Mutations in an antibody Fv against a BACON domain-containing protein

Our target is a BACON domain-containing protein from Bacteroidota: MKTRKKKITSLFILTMISLAFTACSKDDGGSDNVPNASVHKMILKAETSGSTIHHILYGYDDEMTSVSGISETSWTSQEIVLPENASVANFTANAVGVNDASTLKLQIFIDGVLKKEEVGTGTILSVRTHHNLR

Our starting binder is an antibody Fv, with heavy and light variable domains: VH: QITLKESGPTLVKPTQTLTLTCTFSGFSLDEEFYQDSWIRQPPGKALEWLALIAFEDLTLNNPSLKSRLTVTKDTSKNQVVLTMTNMDPVDTATYYCARRDFQTGFAYWGQGTLVTVSS VL: DIQMTQSPSSLSTSVGDRVTITCRASQGIREKLAWYQQKPGKAPKLLIYEASILQSGVASRFSGSGSGTDFTFTISSLQPEDVATYFCQQDKNFPWTFGQGTKLEIK

Co-folded model of the target and the binder:
């Protein structure tokens, strides 16, 4: 098992600049009355039927983690603390199925609540999902 | 900062094996955060996804072409290589390499190379 | 394989007009759909991913909507530089598949 972290700067920096500008524009009068956002906690789960997970990529905004060199039929992340300014949570897994009925399910939980679920089927599985945090 | 360029023959004969090379500039050592694909477009027709290669040389091929395709990576040269056997005139197309991260779509494309299969 | 069918196959309209292109998937793909622009002799350019998310650096006149099987791509006010062919692409299941394209022209 190999775990690596990366900041994906070229794509996310441009996106973050655009999102930050838009958020500032919309939030002019409301910032006086908007309470500070609390940090959130994320748990990610991957479940299979007839498939084997080899690679997981997850994180938020431009802060991504890769988990490789695995051969799992299920996977659960440690608790991930999302900073208050995080805008998108991302979750991807790559798996190989034994037949066309094989499945891979990804789930994003925020503060114990299921926010997103995505299911792929087949012998070749690259399932991707995301959740907007704002 | 990432650019991609396809190279290889522009004319092949039926039954020959096609080898195309995609060369990356600005390539990151953190390849596990991206997937690279070969995609072709016959003249006037829809794009067709051929194959991908991800980290640790994991490859996935379009089932319709599975036995004809091999994708390999040479990290010392920053290259991804497509090999396609038993070429036929129906395989005449512009061949692209393209890169995506796992969050978006194909944001990075090479310029494409037209491969003509003719006697 | 998931078939992607676009409508119309071609469209001719005036600068400033609202343009709408549709894409239908042969089975549910949730929001796993991207839109690309392709000009003659050029590689496709990603405009929208996840059905509705605008790619960084893409003009705000472009938008997408839909989920499941029916998807819509919109240009709110057509500009001369928008003359191109537009493709949808599903990335829910392998093999990833593309629509046949919609050729957009200006009258």
């Amino acid at each position: 098992m190999k775990t690596r972290k990366k900041k994906i700067t070229s794509l996310f920096i441009l996106t973050m600049i655009s999102l930050a500008f838009t958020a500032c524009s919309k939030d002019d009068g409301g910032s006086d009355n908007v309470p500070n956002a609390s940090v959130h906690k994320m748990i990610l789960k991957a479940e299979t039927s007839g498939s084997t997970i080899h690679h997981i990529l997850y994180g938020y905004d431009d802060e991504m983690t890769s988990v490789s060199g695995i051969s799992e039929t299920s996977w659960t992340s440690q608790e991930i603390v999302l900073p208050e300014n995080a805008s998108v949570a991302n979750f991807t897994a790559n798996a190989v199925g034994v037949n066309d009925a094989s499945t891979l399910k990804l789930q994003i939980f925020i503060d114990g609540v299921l926010k997103k679920e995505e299911v792929g089927t087949g012998t070749i599985l690259s399932v991707r999902t995301h959740h907007n945090l704002r | 900062q990432i650019t991609l360029k396809e190279s290889g023959p522009t004319l092949v004969k039926p039954t020959q094996t096609l080898t195309l090379t995609c060369t990356f500039s600005g390539f990151s050592l953190d390849e596990e955060f991206y997937q690279d694909s070969w995609i072709r477009q016959p003249p006037g027709k829809a794009l067709e996804w051929l194959a991908l290669i991800a980290f640790e040389d994991l490859t996935l091929n379009n089932p319709s072409l599975k036995s004809r395709l091999t994708v390999t990576k040479d990290t010392s040269k920053n290259q991804v290589v497509l090999t396609m056997t038993n070429m036929d005139p129906v395989d005449t197309a512009t061949y692209y390499c393209a890169r995506r991260d796992f969050q978006t779509g194909f944001a990075y494309w090479g310029q494409g190379t037209l491969v003509t299969v003719s006697s | 394989d998931i078939q992607m069918t676009q409508s119309p196959s071609s469209l001719s309209t005036s600068v400033g007009d609202r343009v709408t292109i549709t894409c239908r998937a042969s089975q549910g793909i949730r929001e796993k759909l991207a839109w690309y622009q392709q000009k003659p002799g050029k590689a496709p350019k990603l405009l929208i991913y996840e059905a509705s998310i605008l790619q960084s650096g893409v003009a705000s006149r472009f938008s997408g909507s839909g989920s499941g099987t029916d998807f819509t791509f919109t240009i709110s006010s057509l500009q001369p530089e928008d003359v191109a062919t537009y493709f949808c692409q599903q990335d829910k299941n392998f093999p990833w598949t593309f629509g046949q394209g919609t050729k957009l022209e200006i009258k």

Every structure and every effect on binding here is a computer prediction, with nothing measured. Binder residues carry H: or L: for their chain, and numbering is sequential along each chain. Target residues have no prefix, so H55 is a target histidine.

The site is made mostly of strands. At one side, CDR-H1 and CDR-H2 meet H55 and its neighbours, with H:D30 and H:E32 paired to R4. In the middle, CDR-H3 lies over T92 and reaches R128. The light chain covers K116, E118 and H130, and both chains touch I124. We build each variant on the best design so far, the current lead, and compare the two.

We begin with L:W96P, which is predicted to leave binding about the same. This CDR-L3 tryptophan only grazes S126, and proline makes no lasting contact. The large ring seems to contribute little, and the starting design remains the current lead.

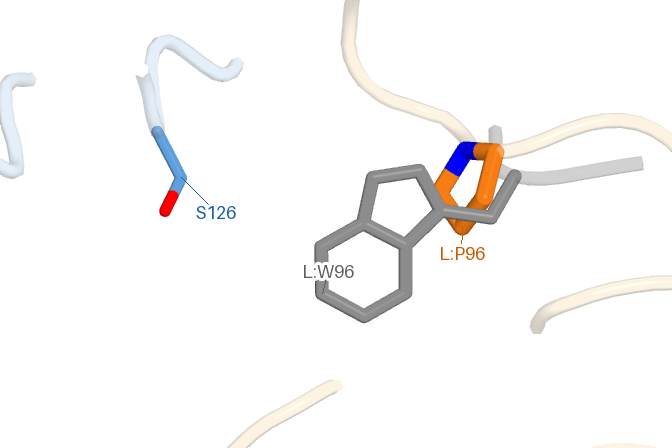
L:W96P beside S126, with the old side chain in gray, the new one in orange and target residues in blue. Dashes in these pictures mark polar contacts in a single prediction; the text goes by what most predictions agree on, which may be fewer bonds.

L:D91Q also makes little difference to predicted binding, and is not kept. Neutral glutamine gives up the salt bridge from CDR-L3 to R128. The pose shifts, and CDR-H1 loses its salt bridges to R4 while settling against H55 and gaining a backbone hydrogen bond to N94. Those gains may offset the lost charge pairs.

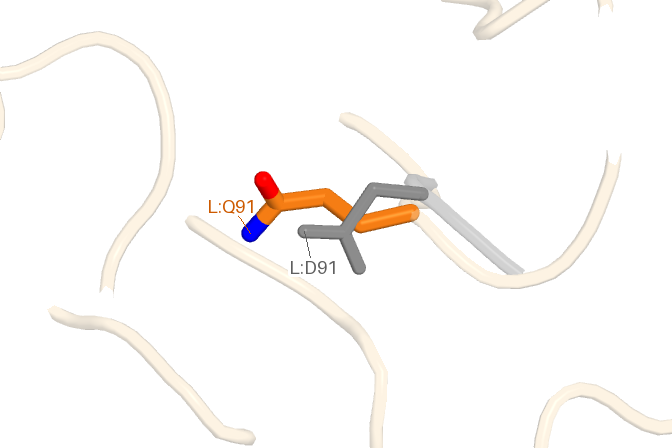
L:D91Q, with the old binder laid onto the new pose and no target residue near enough to draw.

H:L60K is predicted to improve binding and becomes the current lead. In CDR-H2, leucine rests against I124, whereas lysine only brushes D100, T123 and I124. A positive charge near D100 could be favourable, but no salt bridge appears. The binder also moves, bringing H:E32 and H:F33 against H55. A similar move accompanies L:D91Q without benefit, so the contacts do not fully explain this gain.

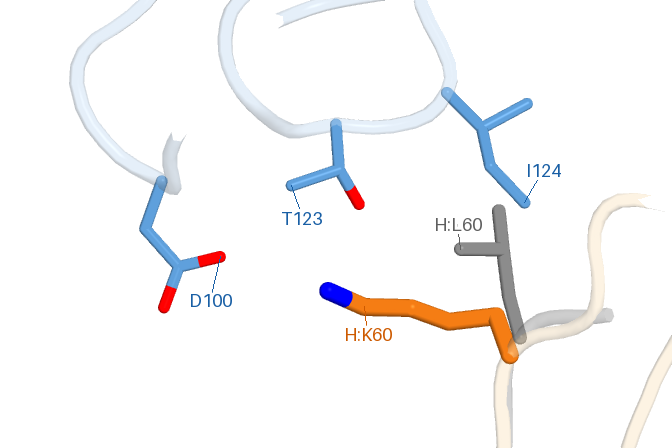
H:L60K near D100, T123 and I124, with the old binder laid onto the new pose.

With that lysine in place, H:E56N has no clear effect on predicted binding. The CDR-H2 glutamate lies against H54, while the shorter, neutral asparagine just reaches V96. The pose adjusts and neighbouring H:F55 takes up contact with H54, perhaps covering the loss. We keep the glutamate.

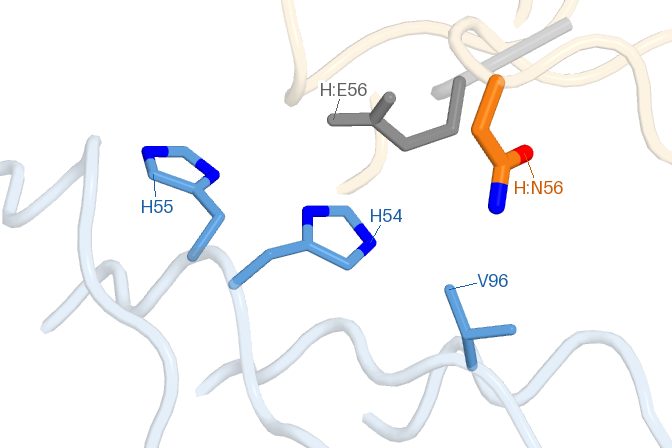
H:E56N with target residues H54, H55 and V96.

Two positions along, H:L58V leaves modelled binding where it was. Leucine and valine both sit against V96 and I124, which suggests that this hydrophobic patch accepts either branched side chain. Leucine stays.

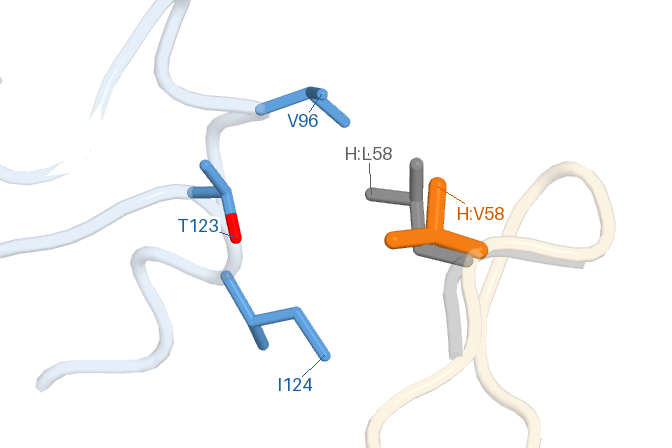
H:L58V with V96, T123 and I124.

The pair H:F33A/H:L52F comes out about level in predicted binding and is set aside. Alanine strips away the CDR-H1 ring that covers H55, I56 and L57, leaving a glancing contact with H55. Meanwhile, in a shifted pose, the new CDR-H2 phenylalanine presses on I124, which leucine hardly reached. One change may compensate for the other, but we see neither alone.

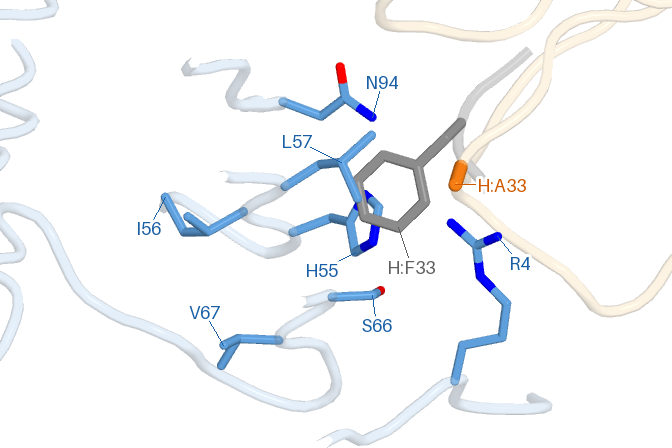
H:F33A with nearby target residues including H55, I56, L57 and S66.

Back in CDR-L3, L:K92Q is predicted neither to improve nor to impair binding. In the current lead, this lysine's starting salt bridge with E118 has already dwindled to a faint contact, so glutamine, which holds no target residue, has little to lose. L:K32 also picks up a salt bridge to E118. The mutation is not carried forward.

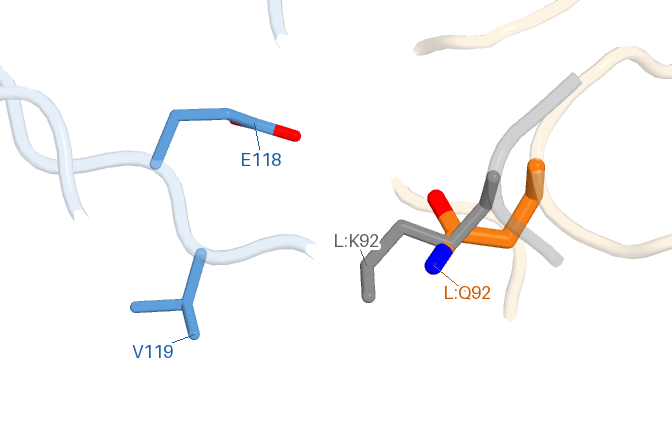
L:K92Q beside E118 and V119.

H:F102A is predicted to improve binding, and it joins H:L60K in the current lead. The CDR-H3 phenylalanine lies across T92, N94 and S126. Alanine gives up that packing but keeps the backbone hydrogen bond to R128, which needs no ring. Notice that the three residues under the ring are all small and polar. A plausible reading is that a bulky hydrophobic group suits them poorly, and a methyl lets the loop sit more comfortably against the strands.

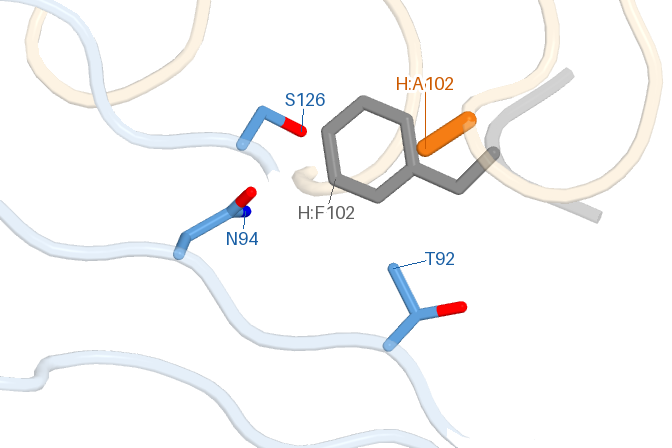
H:F102A over T92, N94 and S126.

Predicted binding holds steady with H:E32N, so the glutamate stays. Both residues lean on H55 from CDR-H1 and make a backbone hydrogen bond to N94. Asparagine adds a hydrogen bond to H55, but elsewhere H:Q103 loses its backbone bond to R128. An extra local bond need not mean a better interface overall.

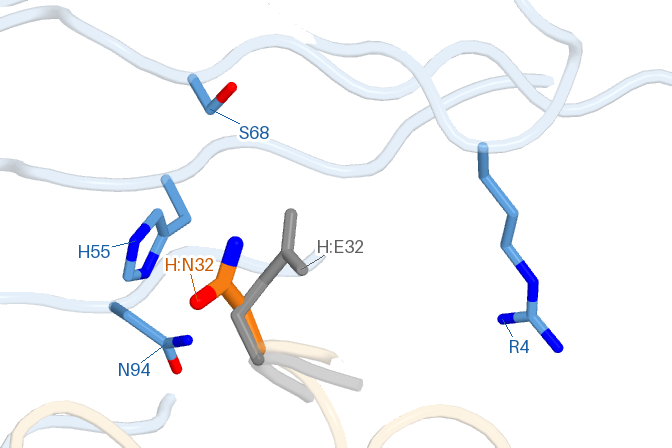
H:E32N with R4, H55, S68 and N94.

L:Y49E/L:K92H gives essentially unchanged binding in the prediction. The framework tyrosine only skims R128, and the lysine skims E118 and V119. Neither replacement finds a stable partner. As the pose shifts, H:D101 gains a salt bridge to R128, while H:Q35 and H:Q103 lose hydrogen bonds. That looks like an even trade, and neither mutation is kept.

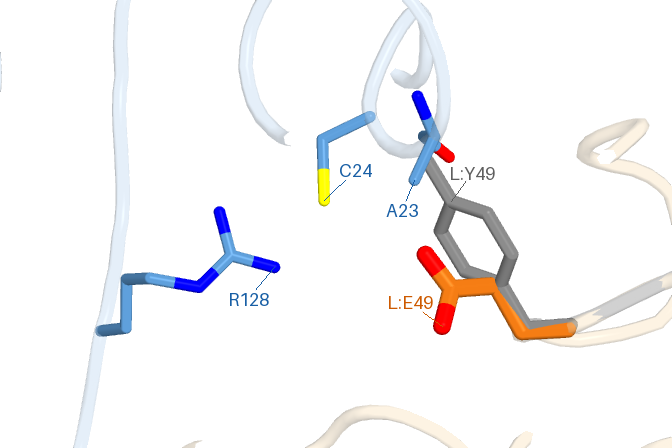
L:Y49E with A23, C24 and R128, the old binder laid onto the new pose.

In CDR-H1, H:L29S/H:E32F is expected to bind about as well as the current lead, which stands. Neither leucine nor serine at H:29 engages the target. Phenylalanine at H:32 extends to S68 while keeping the H55 contact and the backbone bond to N94. We have now seen an acid, an amide and an aromatic ring do much the same job here, suggesting that the backbone matters more than the side chain.

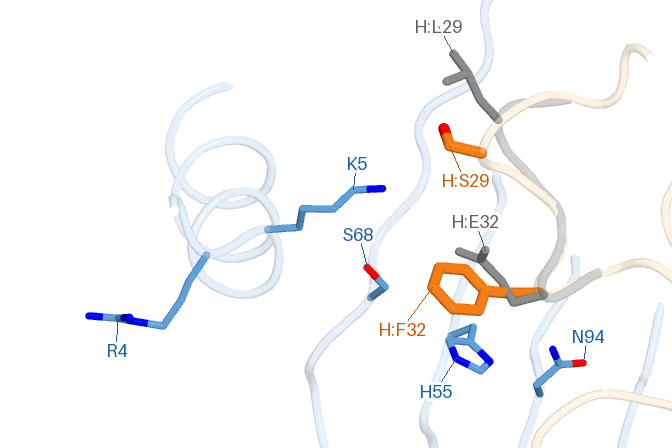
H:L29S/H:E32F with R4, K5, H55, S68 and N94.

L:I53Y, in CDR-L2, is predicted to improve binding and is carried forward. Isoleucine touches only H130. Tyrosine spreads over V88, H130 and N132, and hydrogen bonds to the backbone of the latter two. Some heavy-chain contacts rearrange as well, but the likeliest explanation is local: the ring offers a broader surface, and its hydroxyl can pair with backbone groups as an aliphatic side chain cannot.

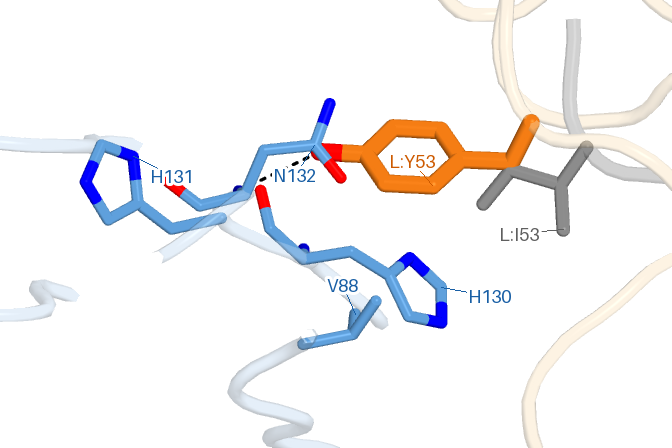
L:I53Y with V88, H130, H131 and N132.

On this new background, H:T59L is neutral for predicted binding. Threonine and leucine alike make only slight contact with I124 from CDR-H2, so the added hydrophobic surface apparently goes unused. Threonine is retained.

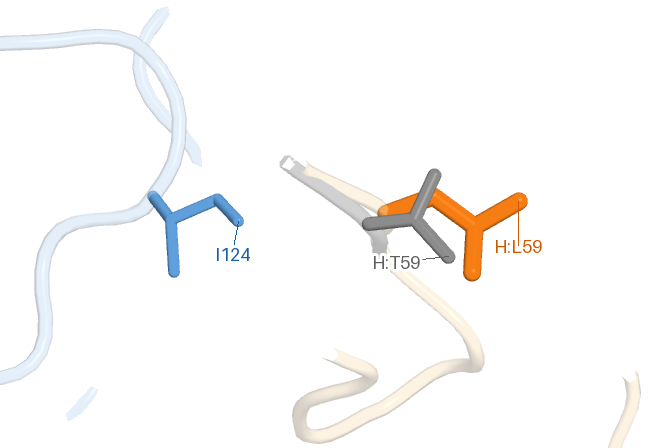
H:T59L beside I124.

H:F55Y/L:K92R is predicted to improve binding, and both mutations enter the current lead. In CDR-H2, tyrosine keeps the ring against H55, N94 and A95, exchanges V96 for I124, and adds hydrogen bonds to the backbone of A95 and L125. In CDR-L3, the lysine has by now no persistent contact, whereas arginine reaches the backbone of V119 with a hydrogen bond. Both the hydroxyl and the guanidinium group could help by satisfying the target's main chain. Since they arrive together, we cannot assign the gain to either.

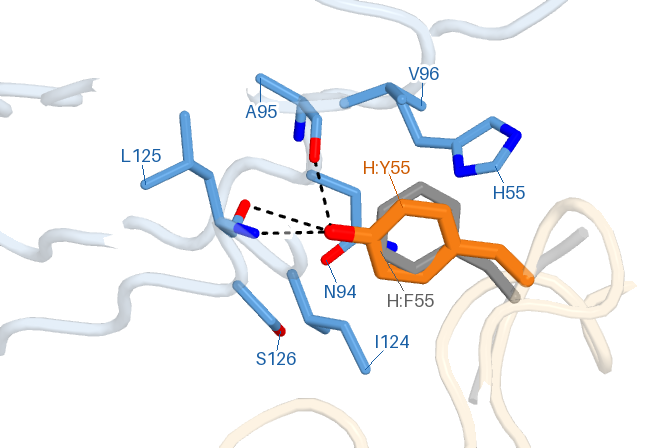
H:F55Y among H55, N94, A95, V96, I124, L125 and S126.

H:S28W does not appreciably change predicted binding and is left behind. Neither serine nor the much larger tryptophan stays in contact with the target from this CDR-H1 position. Nearby H:D30 gains a hydrogen bond to S66, with no evident benefit.

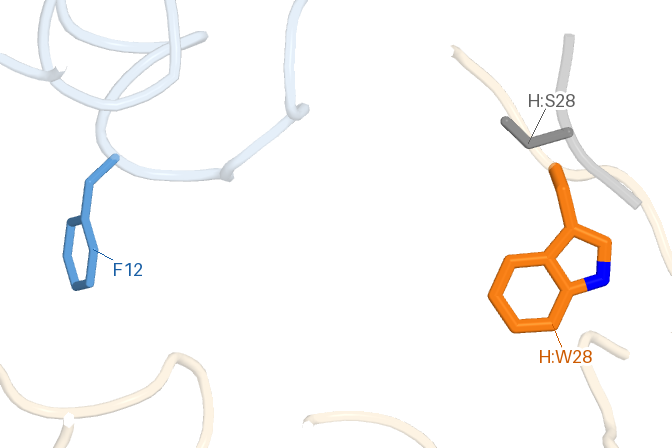
H:S28W with target residue F12.

For H:G26Y, computed binding is again about the same, and glycine stays. This part of CDR-H1 lies off the interface with or without a ring. Elsewhere, H:D30 gains a salt bridge to K6 and H:E56 lets go of V96, changes that may cancel.

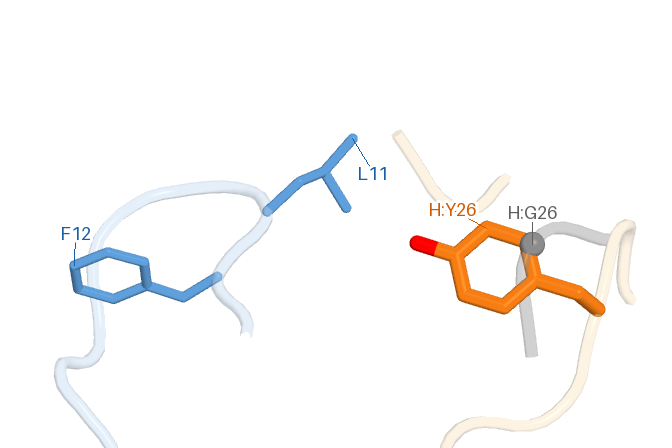
H:G26Y with target residues L11 and F12.

L:R30I, in CDR-L1, is predicted to bind on a par with the current lead and is not adopted. Arginine forms a salt bridge with E118, while isoleucine simply rests against it. L:K32 takes over the charge pairing, which may cushion the loss, although acidic L:E50 also comes close to E118.

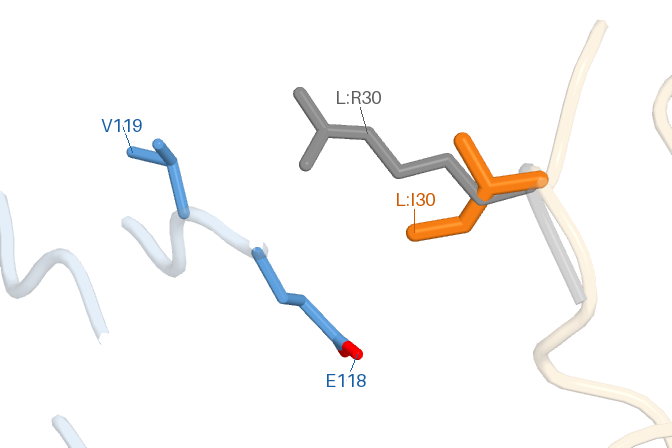
L:R30I beside E118 and V119.

The best design overall therefore carries H:F55Y/H:L60K/H:F102A/L:I53Y/L:K92R. It is predicted to bind far better than the start, and its interface is modelled with confidence.

Here is its sequence: VH: QITLKESGPTLVKPTQTLTLTCTFSGFSLDEEFYQDSWIRQPPGKALEWLALIAYEDLTKNNPSLKSRLTVTKDTSKNQVVLTMTNMDPVDTATYYCARRDAQTGFAYWGQGTLVTVSS VL: DIQMTQSPSSLSTSVGDRVTITCRASQGIREKLAWYQQKPGKAPKLLIYEASYLQSGVASRFSGSGSGTDFTFTISSLQPEDVATYFCQQDRNFPWTFGQGTKLEIK

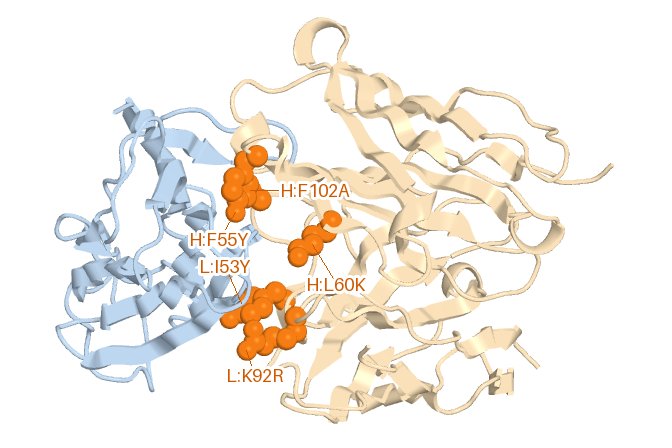
The whole final complex, with the target in pale blue, the binder in pale orange and the side chains that differ from the start as orange spheres.

So what does this target want from a binder? The predictions favour side chains that cover its strands and also hydrogen bond to their backbone. The clearest case is tyrosine at L:53, over V88, H130 and N132. Tyrosine at H:55, bonding to A95 and L125, and arginine at L:92, bonding to V119, fit the same pattern, though they are supported only as a pair. At the centre, the predictions prefer a small residue at H:102, where CDR-H3 makes backbone bonds to T92, R128 and H130. They also prefer lysine to leucine at H:60, for less certain reasons.

Around these positions, the modelled interface has an aromatic H:F33 over H55, I56 and L57, a branched hydrophobic residue at H:58 on V96 and I124, and CDR-L1 charges facing K116 and E118. There appears to be latitude here, as there is at H:32, where quite different side chains keep the bond to N94.

No variant is predicted to clearly impair binding, so the advice on what to avoid is modest. The predictions argue against a bulky ring at H:102, and they give no reward for added bulk at H:26, H:28 or H:59. Nor do they favour relying on any one of the salt bridges tested. They favour a CDR-H3 that is compact at H:102, flanked by tyrosines that reach the target's backbone.